Antibody side chains on a charged helical surface

The binder in this study covered a largely helical surface of a DUF4129 domain-containing protein from Streptomyces. One helix offered arginines alongside a leucine and a glutamine, a short loop followed, and a strongly acidic stretch ended in an exposed isoleucine and tyrosine. The binder was an antibody Fv, made of a heavy (VH) and a light (VL) variable domain. All structures and outcomes here were computed, and none was measured.

Target sequence: MGEARATDVVGAACEALVAGLDSPALRILAACTRGEAEYDVPDLLPAALDELGLTFYPRDSEAGREAAVRALADQMLAGRLTPRELALRIHQRFGHQLPLAERLAELDDEYDILEYGDRTPAQIDAEVTAEARRLASGAGNDPIPRS

Starting design: VH: DVQLQESGPSLVKPSQTLSLTCSVTGDLTTVDTLSWIRKFPGNRLEYMGYVYDFGLTEYNPSLKSRISITRDTSKNQYYLDLNSVTTEDTATYYCANNKRDYWGQGTLVTVSA VL: DIVLTQSPATLSVTPGNSVSLSCRASQSLGKRIHWYQQKSHESPRLLIKYAHYKMSGIPSRFSGSGSGTDFTLSINSVETEDFGMYFCQQSYKWPYTFGGGTKLEIK

Computed backbone of the complex, before any changes:
Amino acid sequence: MGEARATDVVGAACEALVAGLDSPALRILAACTRGEAEYDVPDLLPAALDELGLTFYPRDSEAGREAAVRALADQMLAGRLTPRELALRIHQRFGHQLPLAERLAELDDEYDILEYGDRTPAQIDAEVTAEARRLASGAGNDPIPRS
Amino acid sequence: DVQLQESGPSLVKPSQTLSLTCSVTGDLTTVDTLSWIRKFPGNRLEYMGYVYDFGLTEYNPSLKSRISITRDTSKNQYYLDLNSVTTEDTATYYCANNKRDYWGQGTLVTVSA
Amino acid sequence: DIVLTQSPATLSVTPGNSVSLSCRASQSLGKRIHWYQQKSHESPRLLIKYAHYKMSGIPSRFSGSGSGTDFTLSINSVETEDFGMYFCQQSYKWPYTFGGGTKLEIK
Repeated sequence: MGEARATDVVGAACEALVAGLDSPALRILAACTRGEAEYDVPDLLPAALDELGLTFYPRDSEAGREAAVRALADQMLAGRLTPRELALRIHQRFGHQLPLAERLAELDDEYDILEYGDRTPAQIDAEVTAEARRLASGAGNDPIPRS
Repeated sequence: DVQLQESGPSLVKPSQTLSLTCSVTGDLTTVDTLSWIRKFPGNRLEYMGYVYDFGLTEYNPSLKSRISITRDTSKNQYYLDLNSVTTEDTATYYCANNKRDYWGQGTLVTVSA
Repeated sequence: DIVLTQSPATLSVTPGNSVSLSCRASQSLGKRIHWYQQKSHESPRLLIKYAHYKMSGIPSRFSGSGSGTDFTLSINSVETEDFGMYFCQQSYKWPYTFGGGTKLEIK
């Protein structure tokens, strides 16, 4: 994980043990010194996530990008993003280069050409919402798949 | 109808921060984004970044952490700050909603010792 | 970053004649290209968005075409007010980028 520092992972493992989560890999992570963390965390983090029932996504993998799309869709459905914000974030993050996200990126483009057709912002919002629901109901899985 | 106007210094010394203001008047309900775009000598245009009316910003990676775009909704003003300028930052700076074809008149900023 | 290559760099034309300005992208953009005009000492003006949607108030002599990597701005029967710079800009992937421009000038 290029975004998580090894010492931050060790601190998170300690907090999880305090909160009552427990696993063999989690105990090893929590015990790492600063020097050990830089060498041991890459090997231990996947195992700890698996023991907790969480999925590790390789950096920049297509599976990871697809999980991010589904997580953003879930955020919009939970009311934490507007449909316009969902379409925008998808288009900015992925452009038109991720097939799972393509419909949402197209809908962001449609907001830009509203004046050339009969569509209203509310109609595009409804299509974004329908697509978000389709993404949430894909294989019936949450955005964190169990591989 | 919307009117945009850039304001700020026309001369900035190297290593200082270039700070510009974009003032927006008219029908503010149509200003869904505010962008900063600059034109270098030699007619090269660069899209510097933008902010949406709901606060999301994006910055051109070529400007790294030097750029900040902010807004003051109570004053209908948007701000560009560009840190650590060099002579290569000499350009005409525009604030715009380019998707709706609203542009300020542009302000030439010269970076010179 | 996506590179847009505009050609020719300068186009000299007698008013009344027709011209075509080229914009070529370093990767496929679909139709996510936009055309701007900028006359001396003026701000840019959006002419065409998404390759062929002409903005309100743009004269009928302007049209846009193309998709993928090759895009064209056409001006039928150039008028004296059309001289100036023309830029293409992509909205396919951030950061958005502009072409180097074509200068349309009187022959």

Residues are numbered sequentially along each chain, without an antibody numbering scheme. Binder residues are marked VH or VL, and unmarked residues belong to the target. Each variant was built on the best design so far, the current lead, and compared with it.

The first variant combined VH L56I + VL R32A + VL K49H + VL Y50M. VH L56 had no lasting contact. VL R32 hydrogen-bonded to and lay against H96, and formed a salt bridge with D109. VL K49, a framework residue, paired with E115, bonded to the D112 backbone and rested on Y116. VL Y50 lay across D109, D112 and I113, with a hydrogen bond to D112. Computed binding went down, and the variant could not be placed reliably. Removing positive charges from an acidic surface is a plausible cause, though no single swap can be blamed.

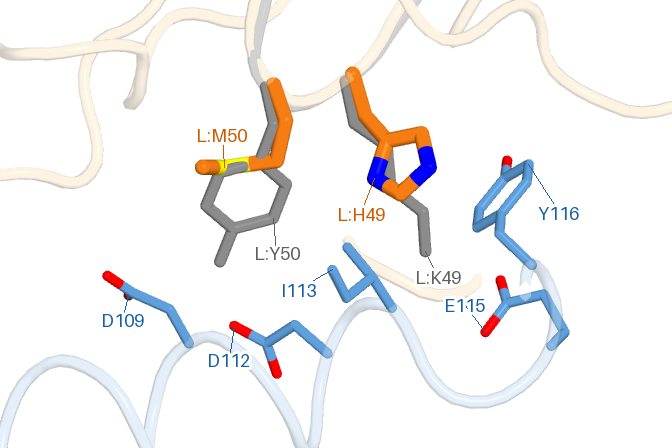
VL Y50M and VL K49H, laid onto the earlier pose near D109, D112, I113, E115 and Y116, with old side chains gray, new ones orange and target residues blue. Here and below, any dashes link polar atoms that lie close in one sampled model; the discussion ignores those that don't recur across predictions.

VL Y53H changed a CDR-L2 tyrosine that packed against I113 and Y116. The swap was expected to hurt, and no dependable pose emerged. Histidine is smaller and more polar, so it may cover this hydrophobic patch less well.

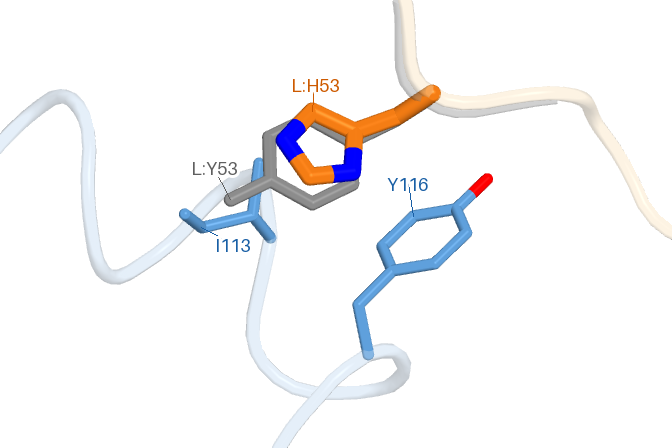
VL Y53H, laid onto the earlier pose beside I113 and Y116.

In CDR-H3, VH K99L replaced a lysine that lay against D112 and formed a salt bridge with it, while sitting near the like charge of R84. Computed binding fell, leaving the binder's position uncertain. Leucine would remove both the repulsion and the attraction, and the result suggests that the attraction mattered more.

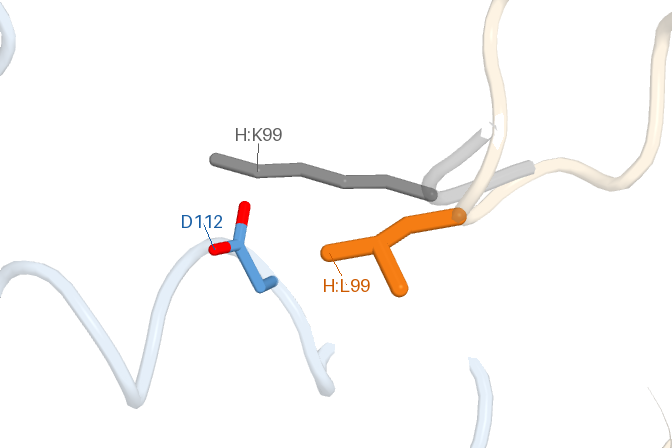
VH K99L, shown with D112.

VL Y53P returned to the tyrosine on I113 and Y116. This swap was expected to hurt as well, again without a trustworthy model of the complex. Proline lacks an aromatic ring and constrains the backbone. Taken with the histidine result, it suggests that the patch needs a broad, mostly nonpolar side chain.

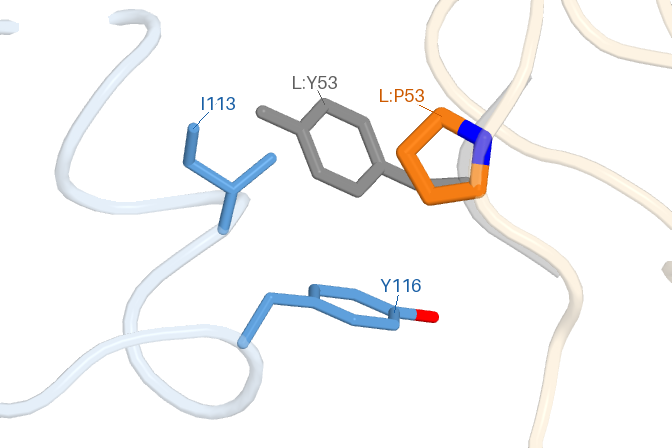
VL Y53P, laid onto the earlier pose next to I113 and Y116.

The next variant was VH Y52H + VH F54P + VL R32A + VL Y92T. In CDR-H2, VH Y52 rested on L88 and VH F54 grazed E85. VL R32 held H96 and D109, while VL Y92 packed against H96 and Q97 and bonded to the H96 backbone. Computed binding went down, and the pose was unresolved. The loss of large rings and a salt bridge could account for this, but their effects cannot be separated.

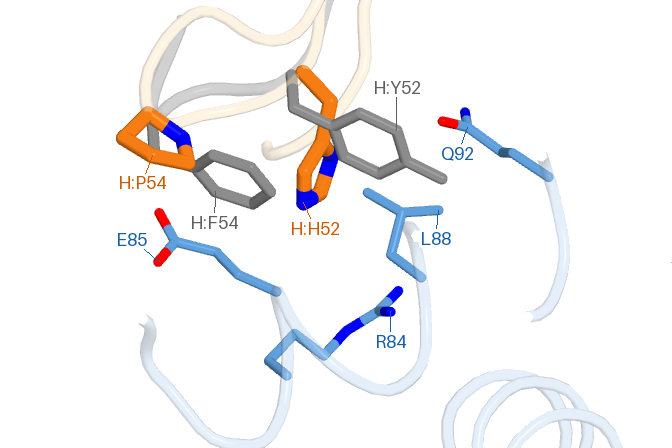
VH Y52H and VH F54P, laid onto the earlier pose near R84, E85, L88 and Q92.

VL K54R altered a CDR-L2 residue whose only contact was a hydrogen bond from its backbone to Y116. The swap was expected to hurt, and it gave no convincing pose. Arginine keeps both the charge and the backbone, so the contacts do not explain this result.

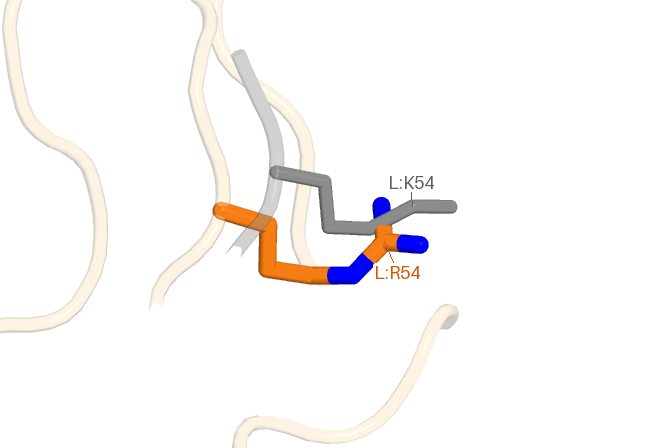
VL K54R, with no target residue close enough to be drawn.

Then came VH T33M + VH Y52F + VH L56F + VL W94V. Of the old residues, only VH Y52 had a steady contact, with L88. Computed binding went up, and this variant became the current lead.

The binder shifted on the target. VH F52 now packed against Q92 as well as L88, and VH F56 lay on R89 and R93. VH M33 brushed Q92, and VL V94 lightly touched Q92, R93 and G95. VH Y50 gained a bond to the Q92 backbone, although VH D53 approached the like charge of E85 and VH K99 stopped packing on D112. Aromatic rings can lie well against long arginine and glutamine side chains, so fuller coverage of this helix is a likely reason, but the credit belongs to the group.

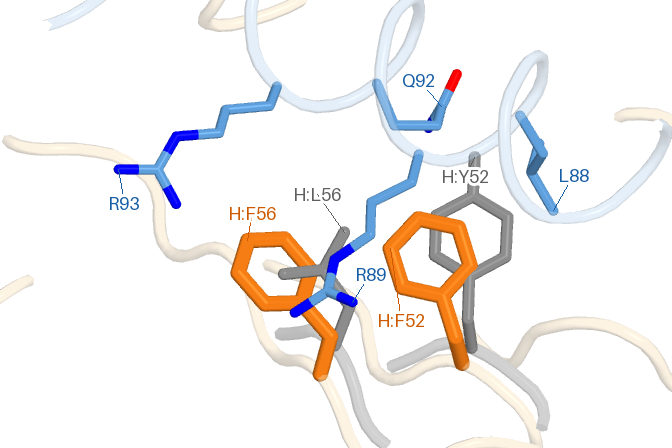
VH L56F and VH Y52F near L88, R89, Q92 and R93, with the old binder laid onto the new pose.

On this lead, VL R32S + VL S91L + VL Y92M + VL Y96E reworked the residues around the target's loop. VL R32 held H96 and now bridged to both E102 and D109. The VL S91 backbone bonded to H91. VL Y92 made a backbone-to-backbone bond with H96 and packed against H96 and Q97, while VL Y96 bonded to the H91 backbone and rested on Q92. Computed binding dropped.

VL L91 and VL M92 kept their backbone bonds, but the packing on Q97 disappeared. VL S32 only skimmed H96 and D109, and VL E96 only skimmed Q92. The pose moved, giving VH E58 a salt bridge with R93 while loosening the hold of CDR-H2 on Q92 and E85. Backbone bonds apparently could not make up for the combined loss of side-chain contacts.

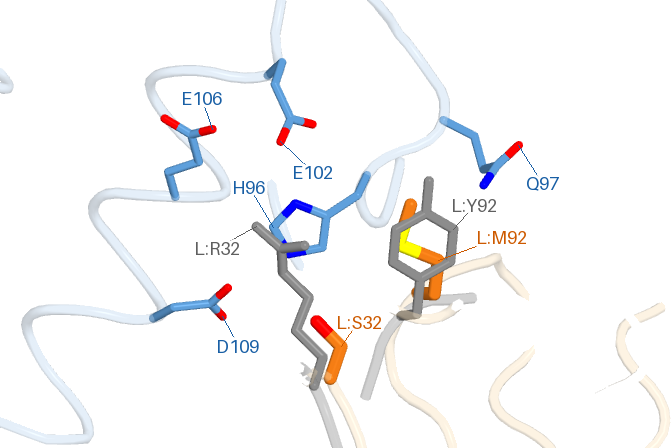
VL Y92M and VL R32S, shown with H96, Q97, E102, E106 and D109.

VL Y50R replaced the tyrosine that hydrogen-bonded to D109 and D112 and packed against both of them and I113. The swap was expected to help, and it was carried forward. The arginine bonded to the D109 backbone and lay against D109 and I113. Elsewhere, VH E58 paired with R93 and the VH D53 backbone bonded to R89, while VH F54 lost its packing on E85 and R89. A positive charge probably suits these acidic surroundings, although the new arginine showed no salt bridge of its own.

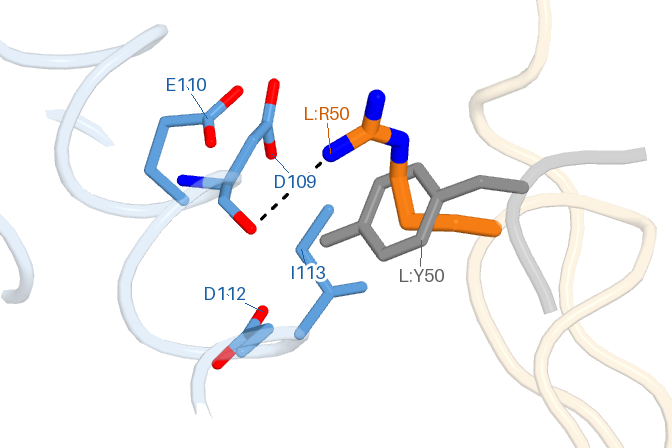
VL Y50R, shown with D109, E110, D112 and I113.

VH F54D changed a ring that by now made only glancing contact with E15 and R89. Computed binding rose, and the variant took over as the current lead. VH D54 formed a salt bridge with R89, as did its neighbor VH D53, in place of its backbone bond. VH F52 moved off L88 and onto R93, and VH Y47 gained a bond to Q92 as VH Y50 lost one to that residue's backbone. An underused hydrophobic group had given way to a complementary charge, which likely explains the gain.

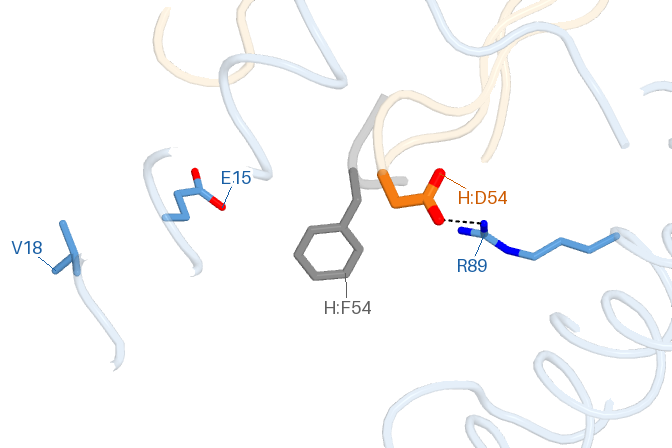
VH F54D, shown with E15, V18 and R89.

VL S91D changed the CDR-L3 serine whose backbone bonded to H91. Computed binding stayed about level, and the swap was not kept. The aspartate retained that bond and added packing on H91, but it sat near the like charge of D109, and neighboring bonds to Q97 and G95 were lost. These effects may have cancelled.

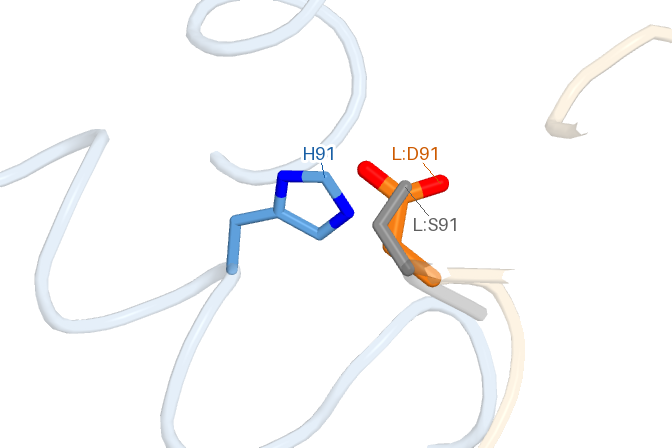
VL S91D, shown with H91.

VL K54L revisited the lysine whose backbone bonded to Y116. The swap was expected to make little difference, so the lead stood. Leucine made the same bond, as befits a contact that does not use the side chain. This leaves the earlier arginine result, obtained on the starting design, unexplained.

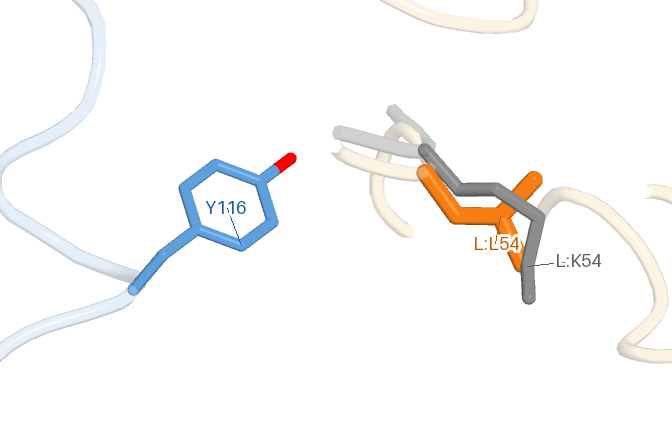
VL K54L, shown with Y116.

VL Y92F removed the hydroxyl from a tyrosine that packed against H96 and Q97 and bonded to both through its own backbone. Computed binding was essentially unchanged, and the lead kept its tyrosine. Phenylalanine preserved all these contacts, suggesting that the ring and backbone did the work.

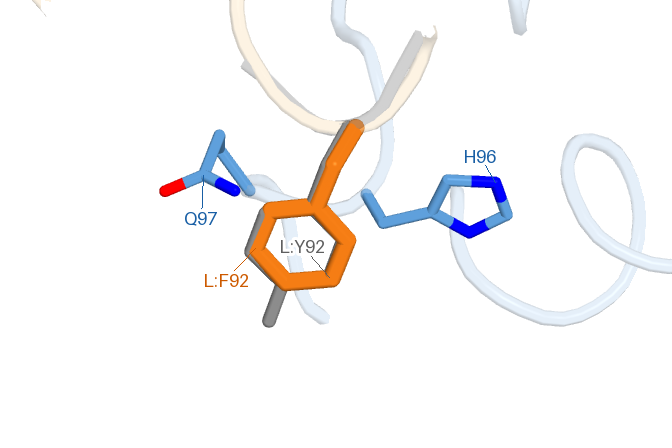
VL Y92F, shown with H96 and Q97.

VL K49G removed the framework side chain that paired with E115, bonded to the D112 backbone and rested on Y116. Computed binding went down sharply. Glycine made no lasting contact, and VL Y96 lost its bond to the Q92 backbone. New bonds from the backbones of VL M55 and VL S56 to Y116 did not compensate. The lysine probably anchored this edge by supplying charge, hydrogen bonding and packing at once.

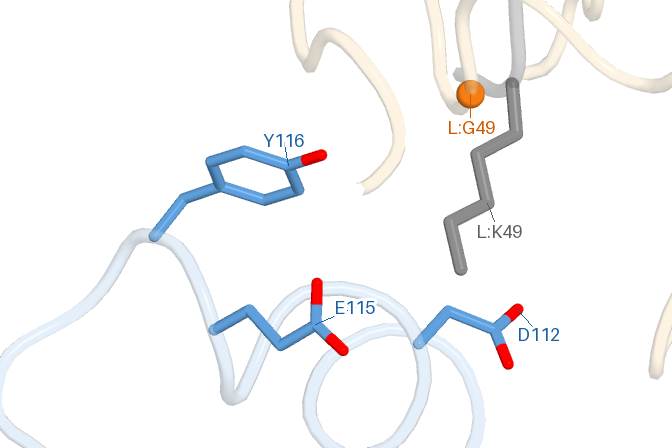
VL K49G, shown with D112, E115 and Y116.

The best design therefore carried VH T33M + VH Y52F + VH F54D + VH L56F + VL Y50R + VL W94V. Its computed binding was far better than that of the start, and its interface was modelled with confidence.

Final design: VH: DVQLQESGPSLVKPSQTLSLTCSVTGDLTTVDMLSWIRKFPGNRLEYMGYVFDDGFTEYNPSLKSRISITRDTSKNQYYLDLNSVTTEDTATYYCANNKRDYWGQGTLVTVSA VL: DIVLTQSPATLSVTPGNSVSLSCRASQSLGKRIHWYQQKSHESPRLLIKRAHYKMSGIPSRFSGSGSGTDFTLSINSVETEDFGMYFCQQSYKVPYTFGGGTKLEIK

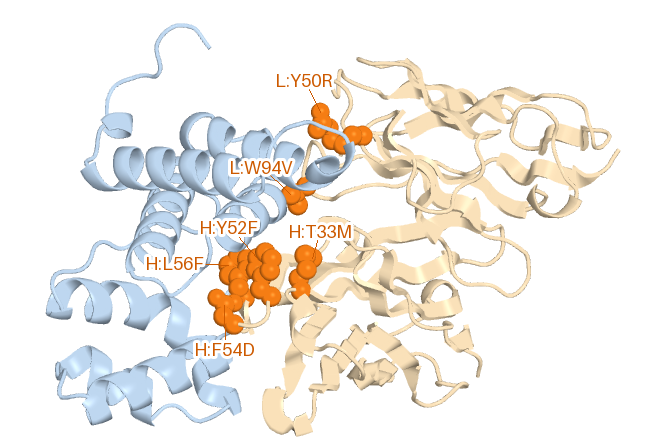
The whole final complex, with the target pale blue, the binder pale orange and the side chains that differ from the start as orange spheres.

The predictions favor a binder that matches the charge of each part of this surface. The acidic stretch from D108 to E115 calls for long, positive side chains. Single swaps support this at VL 49, VL 50 and VH 99, and the salt bridges of VL R32 and VH R100 fit the same pattern. R89 calls for the opposite charge, supplied by aspartates at VH 53 and VH 54.

Around these charges, the predictions favor aromatic rings: tyrosine at VL 53 over I113 and Y116, tyrosine or phenylalanine at VL 92 against H96 and Q97, and VL Y96 against Q92. Phenylalanines at VH 52 and VH 56 covered the neighborhood of R93, though they were tested only in a group. VL 54 and VL 91 bond through their backbones and tolerated some change without gain. The swaps to avoid are those that strip positive charge from the acidic stretch, shrink the ring at VL 53 or put arginine at VL 54.